# Changing a minibinder against a MobC relaxosome protein

The target is a MobC family plasmid mobilization relaxosome protein from Desulfovibrionaceae.

Target sequence: MSRDQWIKIRVSEEEKAQFEAKAAAAGMTLADLVRHRLASFRLRKTSTEREALLQLARIGNNLNQIARWVNTYKGGLDTIEVVSRLDAILRELRLR

Starting binder sequence: SDDEKAKFLAAAIVLLVVIVAKFSKDRKEAIDMIKKVLENNNISVDEAIDGIEKVFKGDESKPLKEAKDAADSLGVSKEELIKILEEVKKQ

Every structure and binding outcome here is predicted by computation, with nothing measured.

## Step 1: Ile19→Phe + Leu74→Phe

The two phenylalanines give a predicted loss against the starting binder, which remains the parent sequence. Binder Ile19 in helix 1 and Leu74 in helix 4 both rest on target Val70, and Ile19 also reaches target Val82. The variant cannot be placed on the target with confidence. Two rings converging on one valine may be too bulky, though either alone could be responsible.

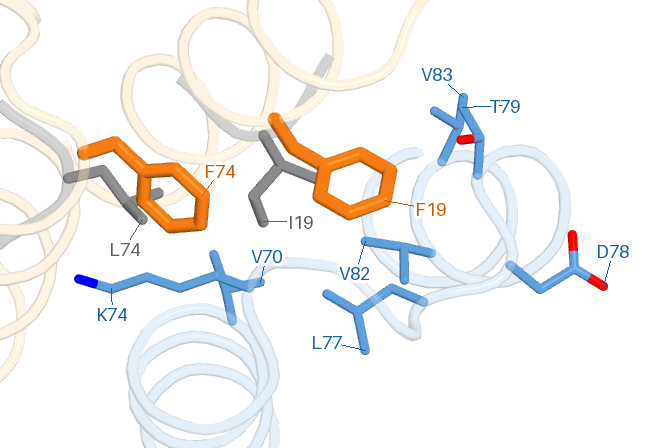
Ile19→Phe + Leu74→Phe near target Val70 and Val82, with old side chains gray, new ones orange and target residues blue. Only one of the repeated predictions is pictured each time, with dashes for its possible hydrogen bonds; the text counts only contacts that most of the models share.

## Step 2: Asn41→Phe

On its own, Asn41→Phe is a predicted loss. From binder helix 2, Asn41 hydrogen-bonds to target Asp87 and the backbone of target Arg91, lies against target Leu90, and bonds through its own backbone to target Arg94. With phenylalanine, no reliable complex emerges. The ring might suit a neighboring leucine, but it cannot replace the amide's hydrogen bonds, which is a likely cause.

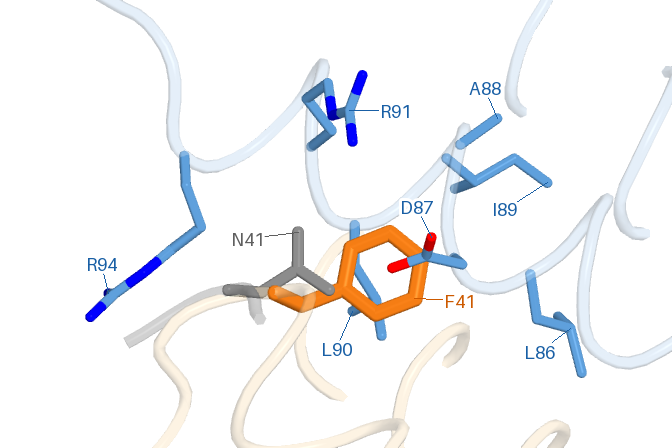
Asn41→Phe overlaid on the parent's pose, beside target Asp87, Leu90, Arg91 and Arg94.

## Step 3: Asn40→Arg

A predicted gain follows from Asn40→Arg. The asparagine in binder helix 2 only grazes target Asp87, whereas the longer, positively charged arginine forms a salt bridge with it. As this is the only change, the new charge pair is the natural explanation. Arg40 joins the parent sequence.

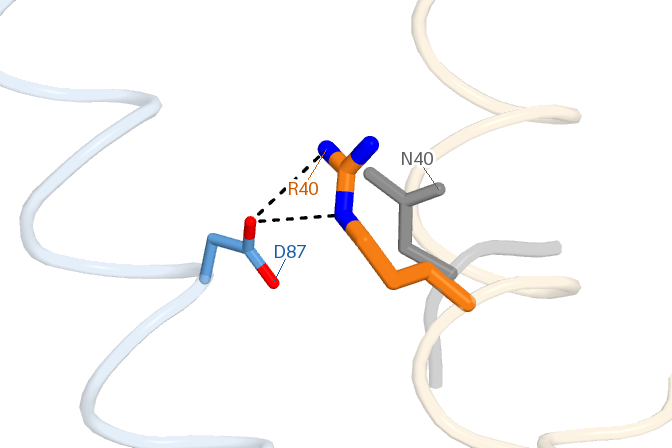
Asn40→Arg next to target Asp87.

## Step 4: Ala12→Glu

Ala12→Glu brings a large predicted loss. The alanine's methyl group points from binder helix 1 onto target Leu90, and with glutamate there the binder has no dependable placement. The target surface here is made of leucines and isoleucines, so a carboxylate would probably have to shed its water with no polar partner to compensate.

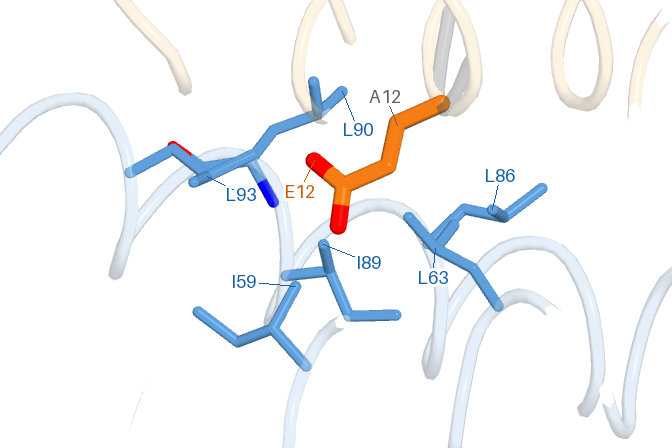
Ala12→Glu overlaid on the parent's pose, among target Leu63, Leu86, Leu90 and Leu93.

## Step 5: Lys5→Gln + Asn41→Tyr + Glu66→Tyr

These three changes amount to a predicted loss. In the parent sequence, Lys5 in helix 1 touches target Leu56, Glu66 in helix 4 touches target Asn64, and Asn41 bonds to target Asp87 and Arg91. The variant's position is too uncertain to assign contacts. A ring at binder position 41 echoes step 2 and is the main suspect, although the other changes may contribute.

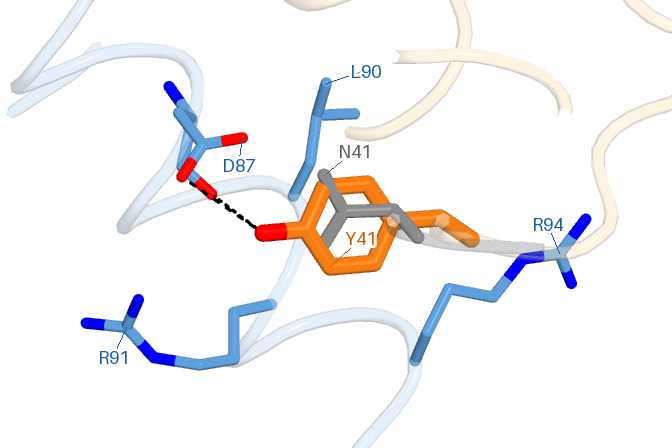
Asn41→Tyr with target Asp87, Leu90, Arg91 and Arg94.

## Step 6: Ser1→Asp + Ala12→Val + Glu39→Asp + Ala70→Leu

The prediction is essentially unchanged, and none of these is kept. Binder Val12 extends alanine's contact with target Leu90 to Leu63 and Leu86, while Leu70 in binder helix 4 holds target Val70 and adds Ala67. Neither new aspartate engages the target steadily; the old Ser1 only brushes target Leu56, and Glu39 has no regular partner.

Elsewhere, binder Phe23 picks up target Val70, but binder Phe8 leaves target Leu63. Extra hydrophobic contact does not automatically produce a predicted gain.

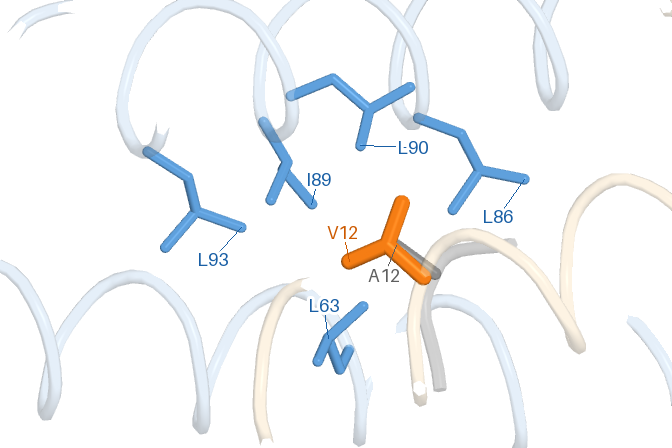
Ala12→Val facing target Leu63, Leu86 and Leu90.

## Step 7: Glu4→Met + Phe23→Tyr + Val37→Ile + Pro63→Asn

Together these deliver a large predicted gain, and all four enter the parent sequence. In binder helix 1, Met4 settles onto target Leu56, which glutamate only skims. Binder Tyr23 keeps the ring's contacts with target Lys74, Leu77 and Thr79 and adds a hydrogen bond to the backbone of that lysine. In binder helix 4, Pro63 has no lasting contact, but Asn63 hydrogen-bonds to target Asn64 and the backbone of target Gly60.

Some packing loosens. Ile37 in binder helix 2 only grazes target Asp87, where valine sits against it, and binder Leu16 and Met33 let go of target Val83. The new hydrogen bonds and the nonpolar match at Met4 plausibly outweigh this, but no single change can take the credit.

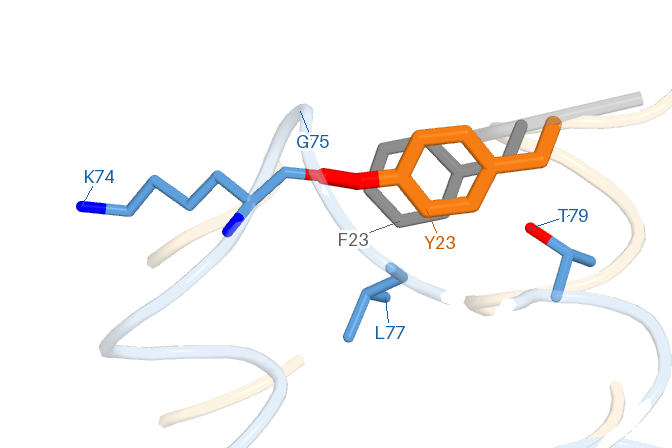
Phe23→Tyr beside target Lys74, Gly75, Leu77 and Thr79.

## Step 8: Ala11→Gly + Ala12→Ile + Glu66→Arg

The outcome is a large predicted loss. Binder Ala11 lightly touches target Leu63, Ala12 meets target Leu90, and Glu66 meets target Asn64; the variant finds no convincing fit. Glycine may destabilize binder helix 1, isoleucine may overfill the space at position 12, and arginine may be repelled by target Arg68. This step cannot separate those possibilities.

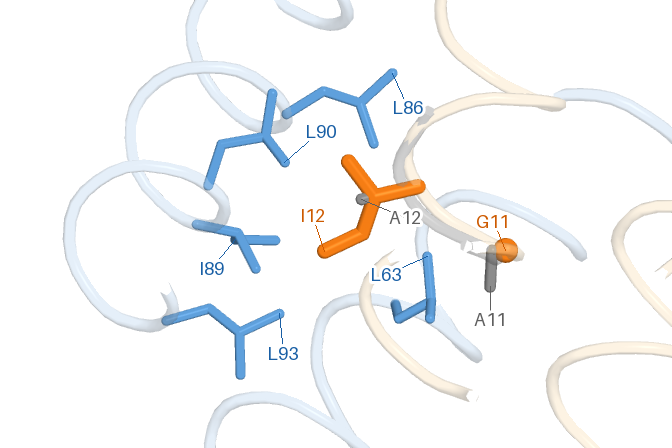
Ala11→Gly + Ala12→Ile near target Leu63, Leu86 and Leu90.

## Step 9: Ser1→His + Ala11→Val + Leu16→Phe + Glu47→Lys

This set produces a steep predicted loss. Three of the original binder residues make only glancing contact: Ser1 with target Leu56, Ala11 with target Leu63, and Leu16 with target Val83, Leu86 and Leu90. Glu47 in binder helix 3 forms a salt bridge with target Arg94.

No trustworthy complex is predicted afterward. Light contact need not mean spare room, so the larger helix 1 residues may crowd the interface. Lysine at position 47 would also put a positive charge near the target's arginine.

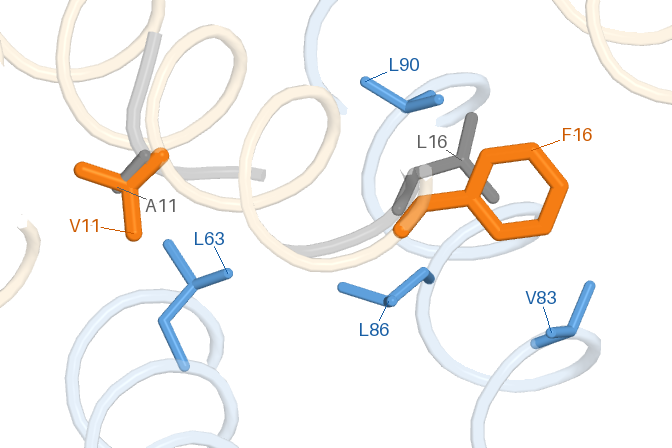
Ala11→Val + Leu16→Phe overlaid on the parent's pose, with target Leu63, Val83, Leu86 and Leu90.

## Step 10: Ala11→Gly + Ile19→Leu + Arg40→Lys + Asn41→Ser

The combination comes out as a predicted loss. Binder Leu19 adds target Thr79 and Val82 to the existing Val70 contact, and binder Lys40 preserves the salt bridge to target Asp87. However, binder Ser41 lacks asparagine's hydrogen bond to that aspartate, and Gly11 gives up a faint touch on target Leu63. The missing bond or a more flexible helix 1 could outweigh the added packing, which includes binder Val20 on target Val83.

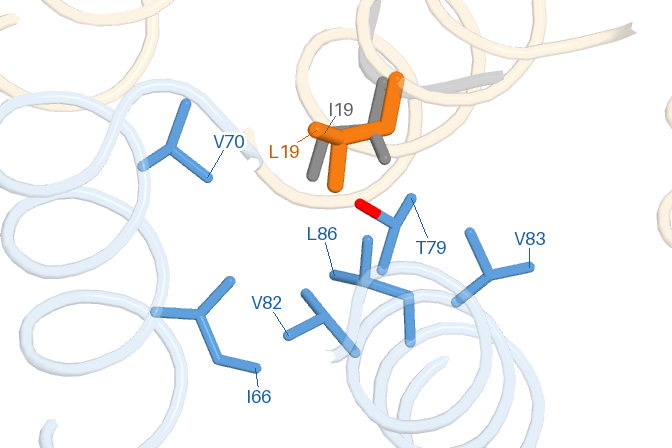
Ile19→Leu among target Val70, Thr79 and Val82.

## Step 11: Ile19→Val + Asn42→Lys

This pair earns a predicted gain and is carried forward. Binder Ile19 contacts target Val70, while the smaller valine meets target Leu77 and Val82 as well, perhaps because it lets helix 1 nestle closer. In the binder loop, Lys42 makes the same backbone hydrogen bond to target Arg94 as asparagine. The visible difference is at position 19, but a contribution from the lysine cannot be excluded.

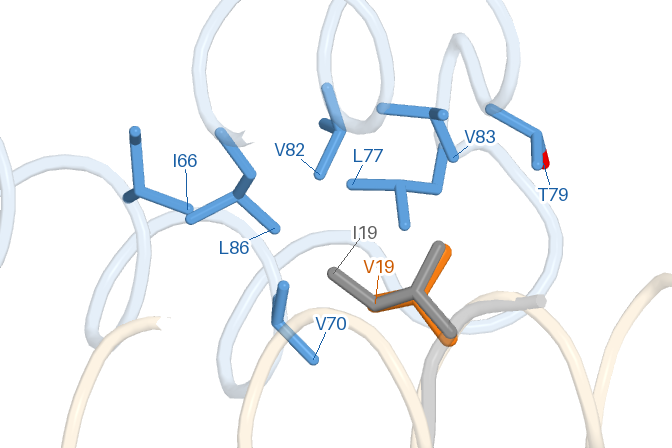
Ile19→Val among target Val70, Leu77 and Val82.

## Step 12: Leu15→Ile + Tyr23→Leu + Lys62→Ser + Asn63→Glu

A large predicted loss results. Binder Leu23 retains only target Leu77, giving up tyrosine's packing on target Lys74 and Thr79 and its bond to the backbone. Binder Glu63 touches target Gly60 but lacks asparagine's hydrogen bonds to it and to target Asn64.

The other changes look milder: binder Ile15 still meets target Ala67 and Leu86, and Ser62 trades packing on target Asn64 for a hydrogen bond. The pattern suggests that the bonds acquired in step 7 matter, without isolating either position.

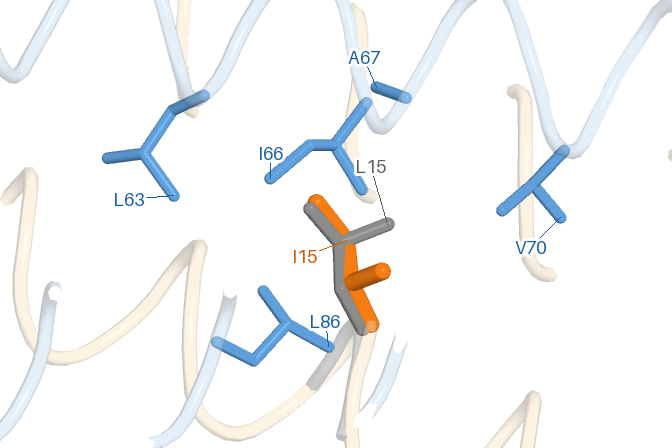
Leu15→Ile facing target Leu63, Ala67 and Leu86.

## Step 13: Lys62→Gln

Lys62→Gln leaves the prediction about level, so the parent sequence stands. Lysine in binder helix 4 lies against target Asn64, close to the like charge of target Arg68. Glutamine keeps the contact and removes the charge. Any repulsion there apparently costs little, perhaps because water screens it.

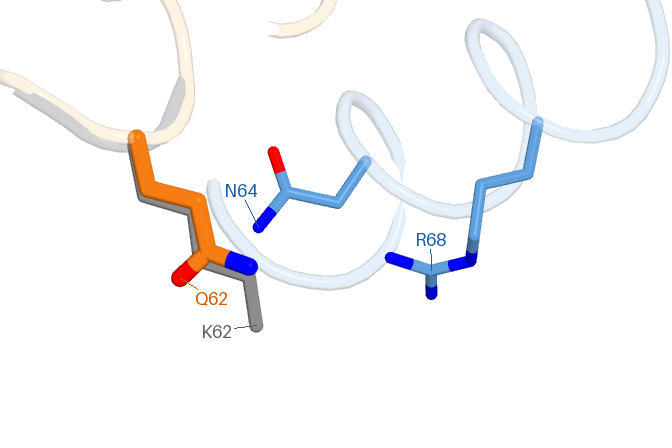
Lys62→Gln beside target Asn64 and Arg68.

## Step 14: Ala12→Val + Asn41→Pro

The predicted loss from this pair is large. Binder Ala12 and Asn41 both lean on target Leu90 in the parent sequence, and the variant has no well-defined binding position. Since Val12 is tolerated in the step 6 combination, proline is the likelier cause. It cannot make asparagine's side-chain bond to target Asp87, and it may distort the end of binder helix 2.

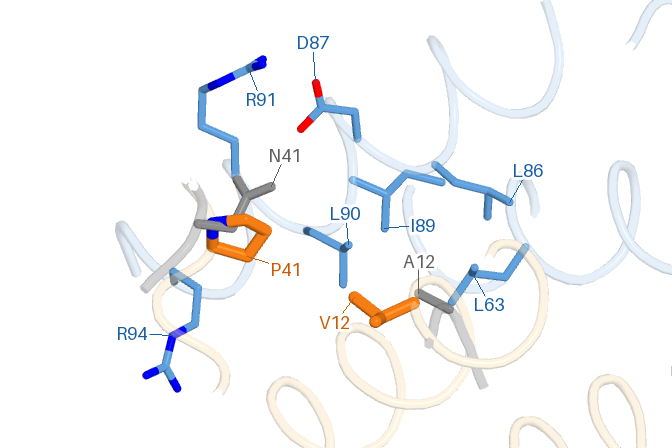
Ala12→Val + Asn41→Pro overlaid on the parent's pose, near target Leu63, Asp87, Leu90 and Arg94.

## Step 15: Phe8→Ile + Glu47→Ser + Lys62→Gln

Here the result is a predicted gain, and the parent sequence takes all three changes. Ile8 in binder helix 1 keeps target Leu56, Gly60 and Leu93 but drops the ring's contacts with Ile59 and Leu63. Nearby, binder Met4 gains target Ala57, and binder Lys5 now touches target Leu93 and bonds to its backbone. The smaller residue may let this end of the helix sit better.

Binder Gln62 only skims target Asn64 and Arg68, and that change is neutral alone in step 13. Target Arg94 loses its salt bridge to binder position 47 and its bonds to the backbone of binder Asn41 and Lys42, so these appear dispensable here.

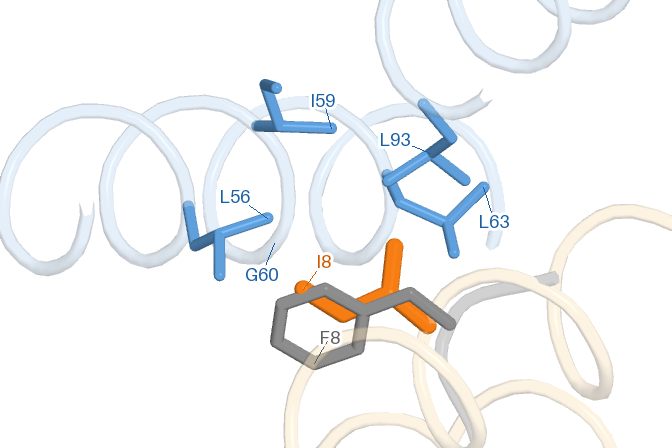
Phe8→Ile with target Leu56, Ile59, Gly60, Leu63 and Leu93.

## Step 16: Leu9→Phe + Leu15→Asp + Glu66→Lys

These changes cause a heavy predicted loss. In binder helix 1, Leu9 covers target Leu93 and Leu15 sits among target Leu63, Ala67 and Leu86, while binder Glu66 forms a salt bridge with target Arg68. The variant cannot be positioned reliably. Burying aspartate in a nonpolar patch and reversing a paired charge are both plausible causes, and the ring at position 9 may add crowding.

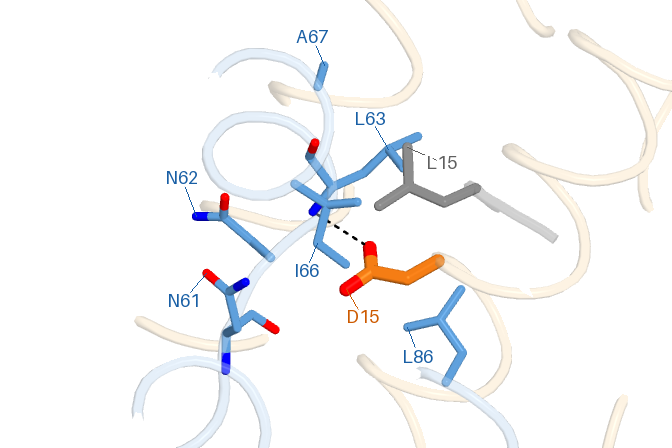
Leu15→Asp near target Leu63, Ala67 and Leu86.

## Step 17: Asn41→Ile + Glu66→Trp

Making both changes leads to a large predicted loss. Binder Asn41 hydrogen-bonds to target Asp87 and the Arg91 backbone, and binder Glu66 lies on target Asn64 while pairing with target Arg68. Neither hydrophobic replacement can reproduce those polar interactions, which may be why no credible complex forms in the model.

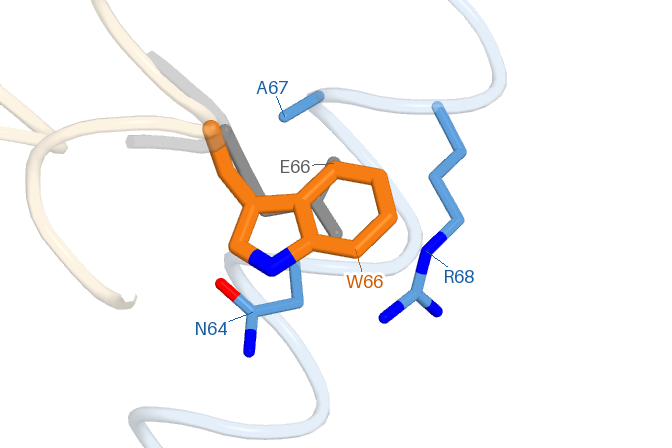
Glu66→Trp overlaid on the parent's pose, beside target Asn64, Ala67 and Arg68.

## Step 18: Met4→Ile + Ala67→Val + Leu74→Thr

The trio registers a predicted loss and is not kept. Binder Ile4 holds target Leu56 but misses Ala57, and Thr74 in binder helix 4 loses leucine's contacts with target Val70 and Lys74. Binder Val67 reaches target Leu63, where the old alanine only brushes target Ala67.

Meanwhile, binder Leu15 shifts off target Leu63, Ala12 leaves target Leu90, and Tyr23 loses its hydrogen bond. New packing by binder Leu15 and Leu16 apparently does not compensate.

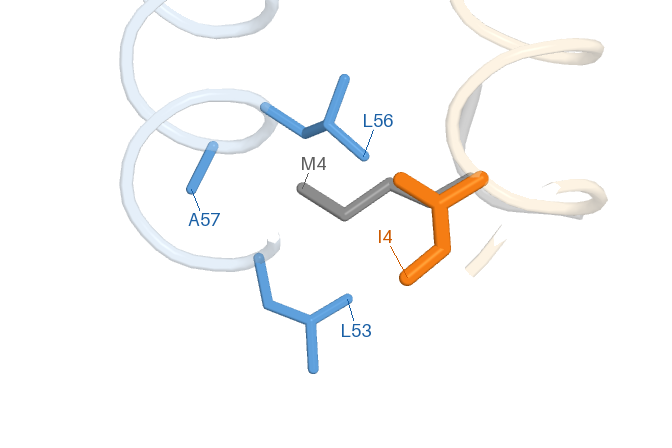
Met4→Ile alongside target Leu53, Leu56 and Ala57.

## What the predictions favor for this target

The best design overall comes from step 15, with a confidently modelled interface and a large predicted gain over the start. It carries Glu4→Met + Phe8→Ile + Ile19→Val + Phe23→Tyr + Val37→Ile + Asn40→Arg + Asn42→Lys + Glu47→Ser + Lys62→Gln + Pro63→Asn.

Final binder sequence: SDDMKAKILAAAIVLLVVVVAKYSKDRKEAIDMIKKILERNKISVDSAIDGIEKVFKGDESQNLKEAKDAADSLGVSKEELIKILEEVKKQ

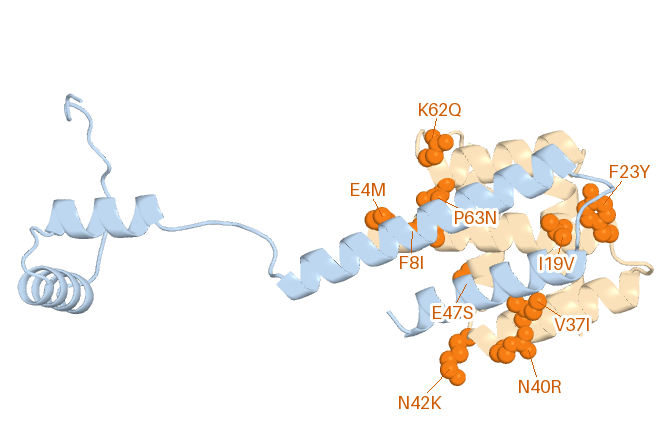
The final complex, with the target pale blue, the binder pale orange and side chains that differ from the start as orange spheres.

The predictions favor a nonpolar stripe of modestly sized side chains along binder helix 1. Met4, Ile8 and Leu9 cover target Leu56 and Leu93; Ala12 and Leu15 meet target Leu63, Leu86 and Leu90; and Val19 shares target Val70 with Ala70 and Leu74 of binder helix 4.

Around that stripe, they favor matched polar groups. Binder Tyr23 bonds to the target loop at Lys74, Arg40 and Asn41 engage target Asp87, Asn63 bonds to target Gly60 and Asn64, and Glu66 pairs with target Arg68. Single changes support the choices at binder positions 12, 40 and 41, while the others are inferred from combinations.

On the same evidence, avoid acidic residues at binder positions 12 and 15, and be wary of new aromatic bulk at 9, 16, 19 or 74 and of positive or aromatic residues at 66. Keep the asparagine at binder position 41, since every variant that replaces it shows a predicted loss.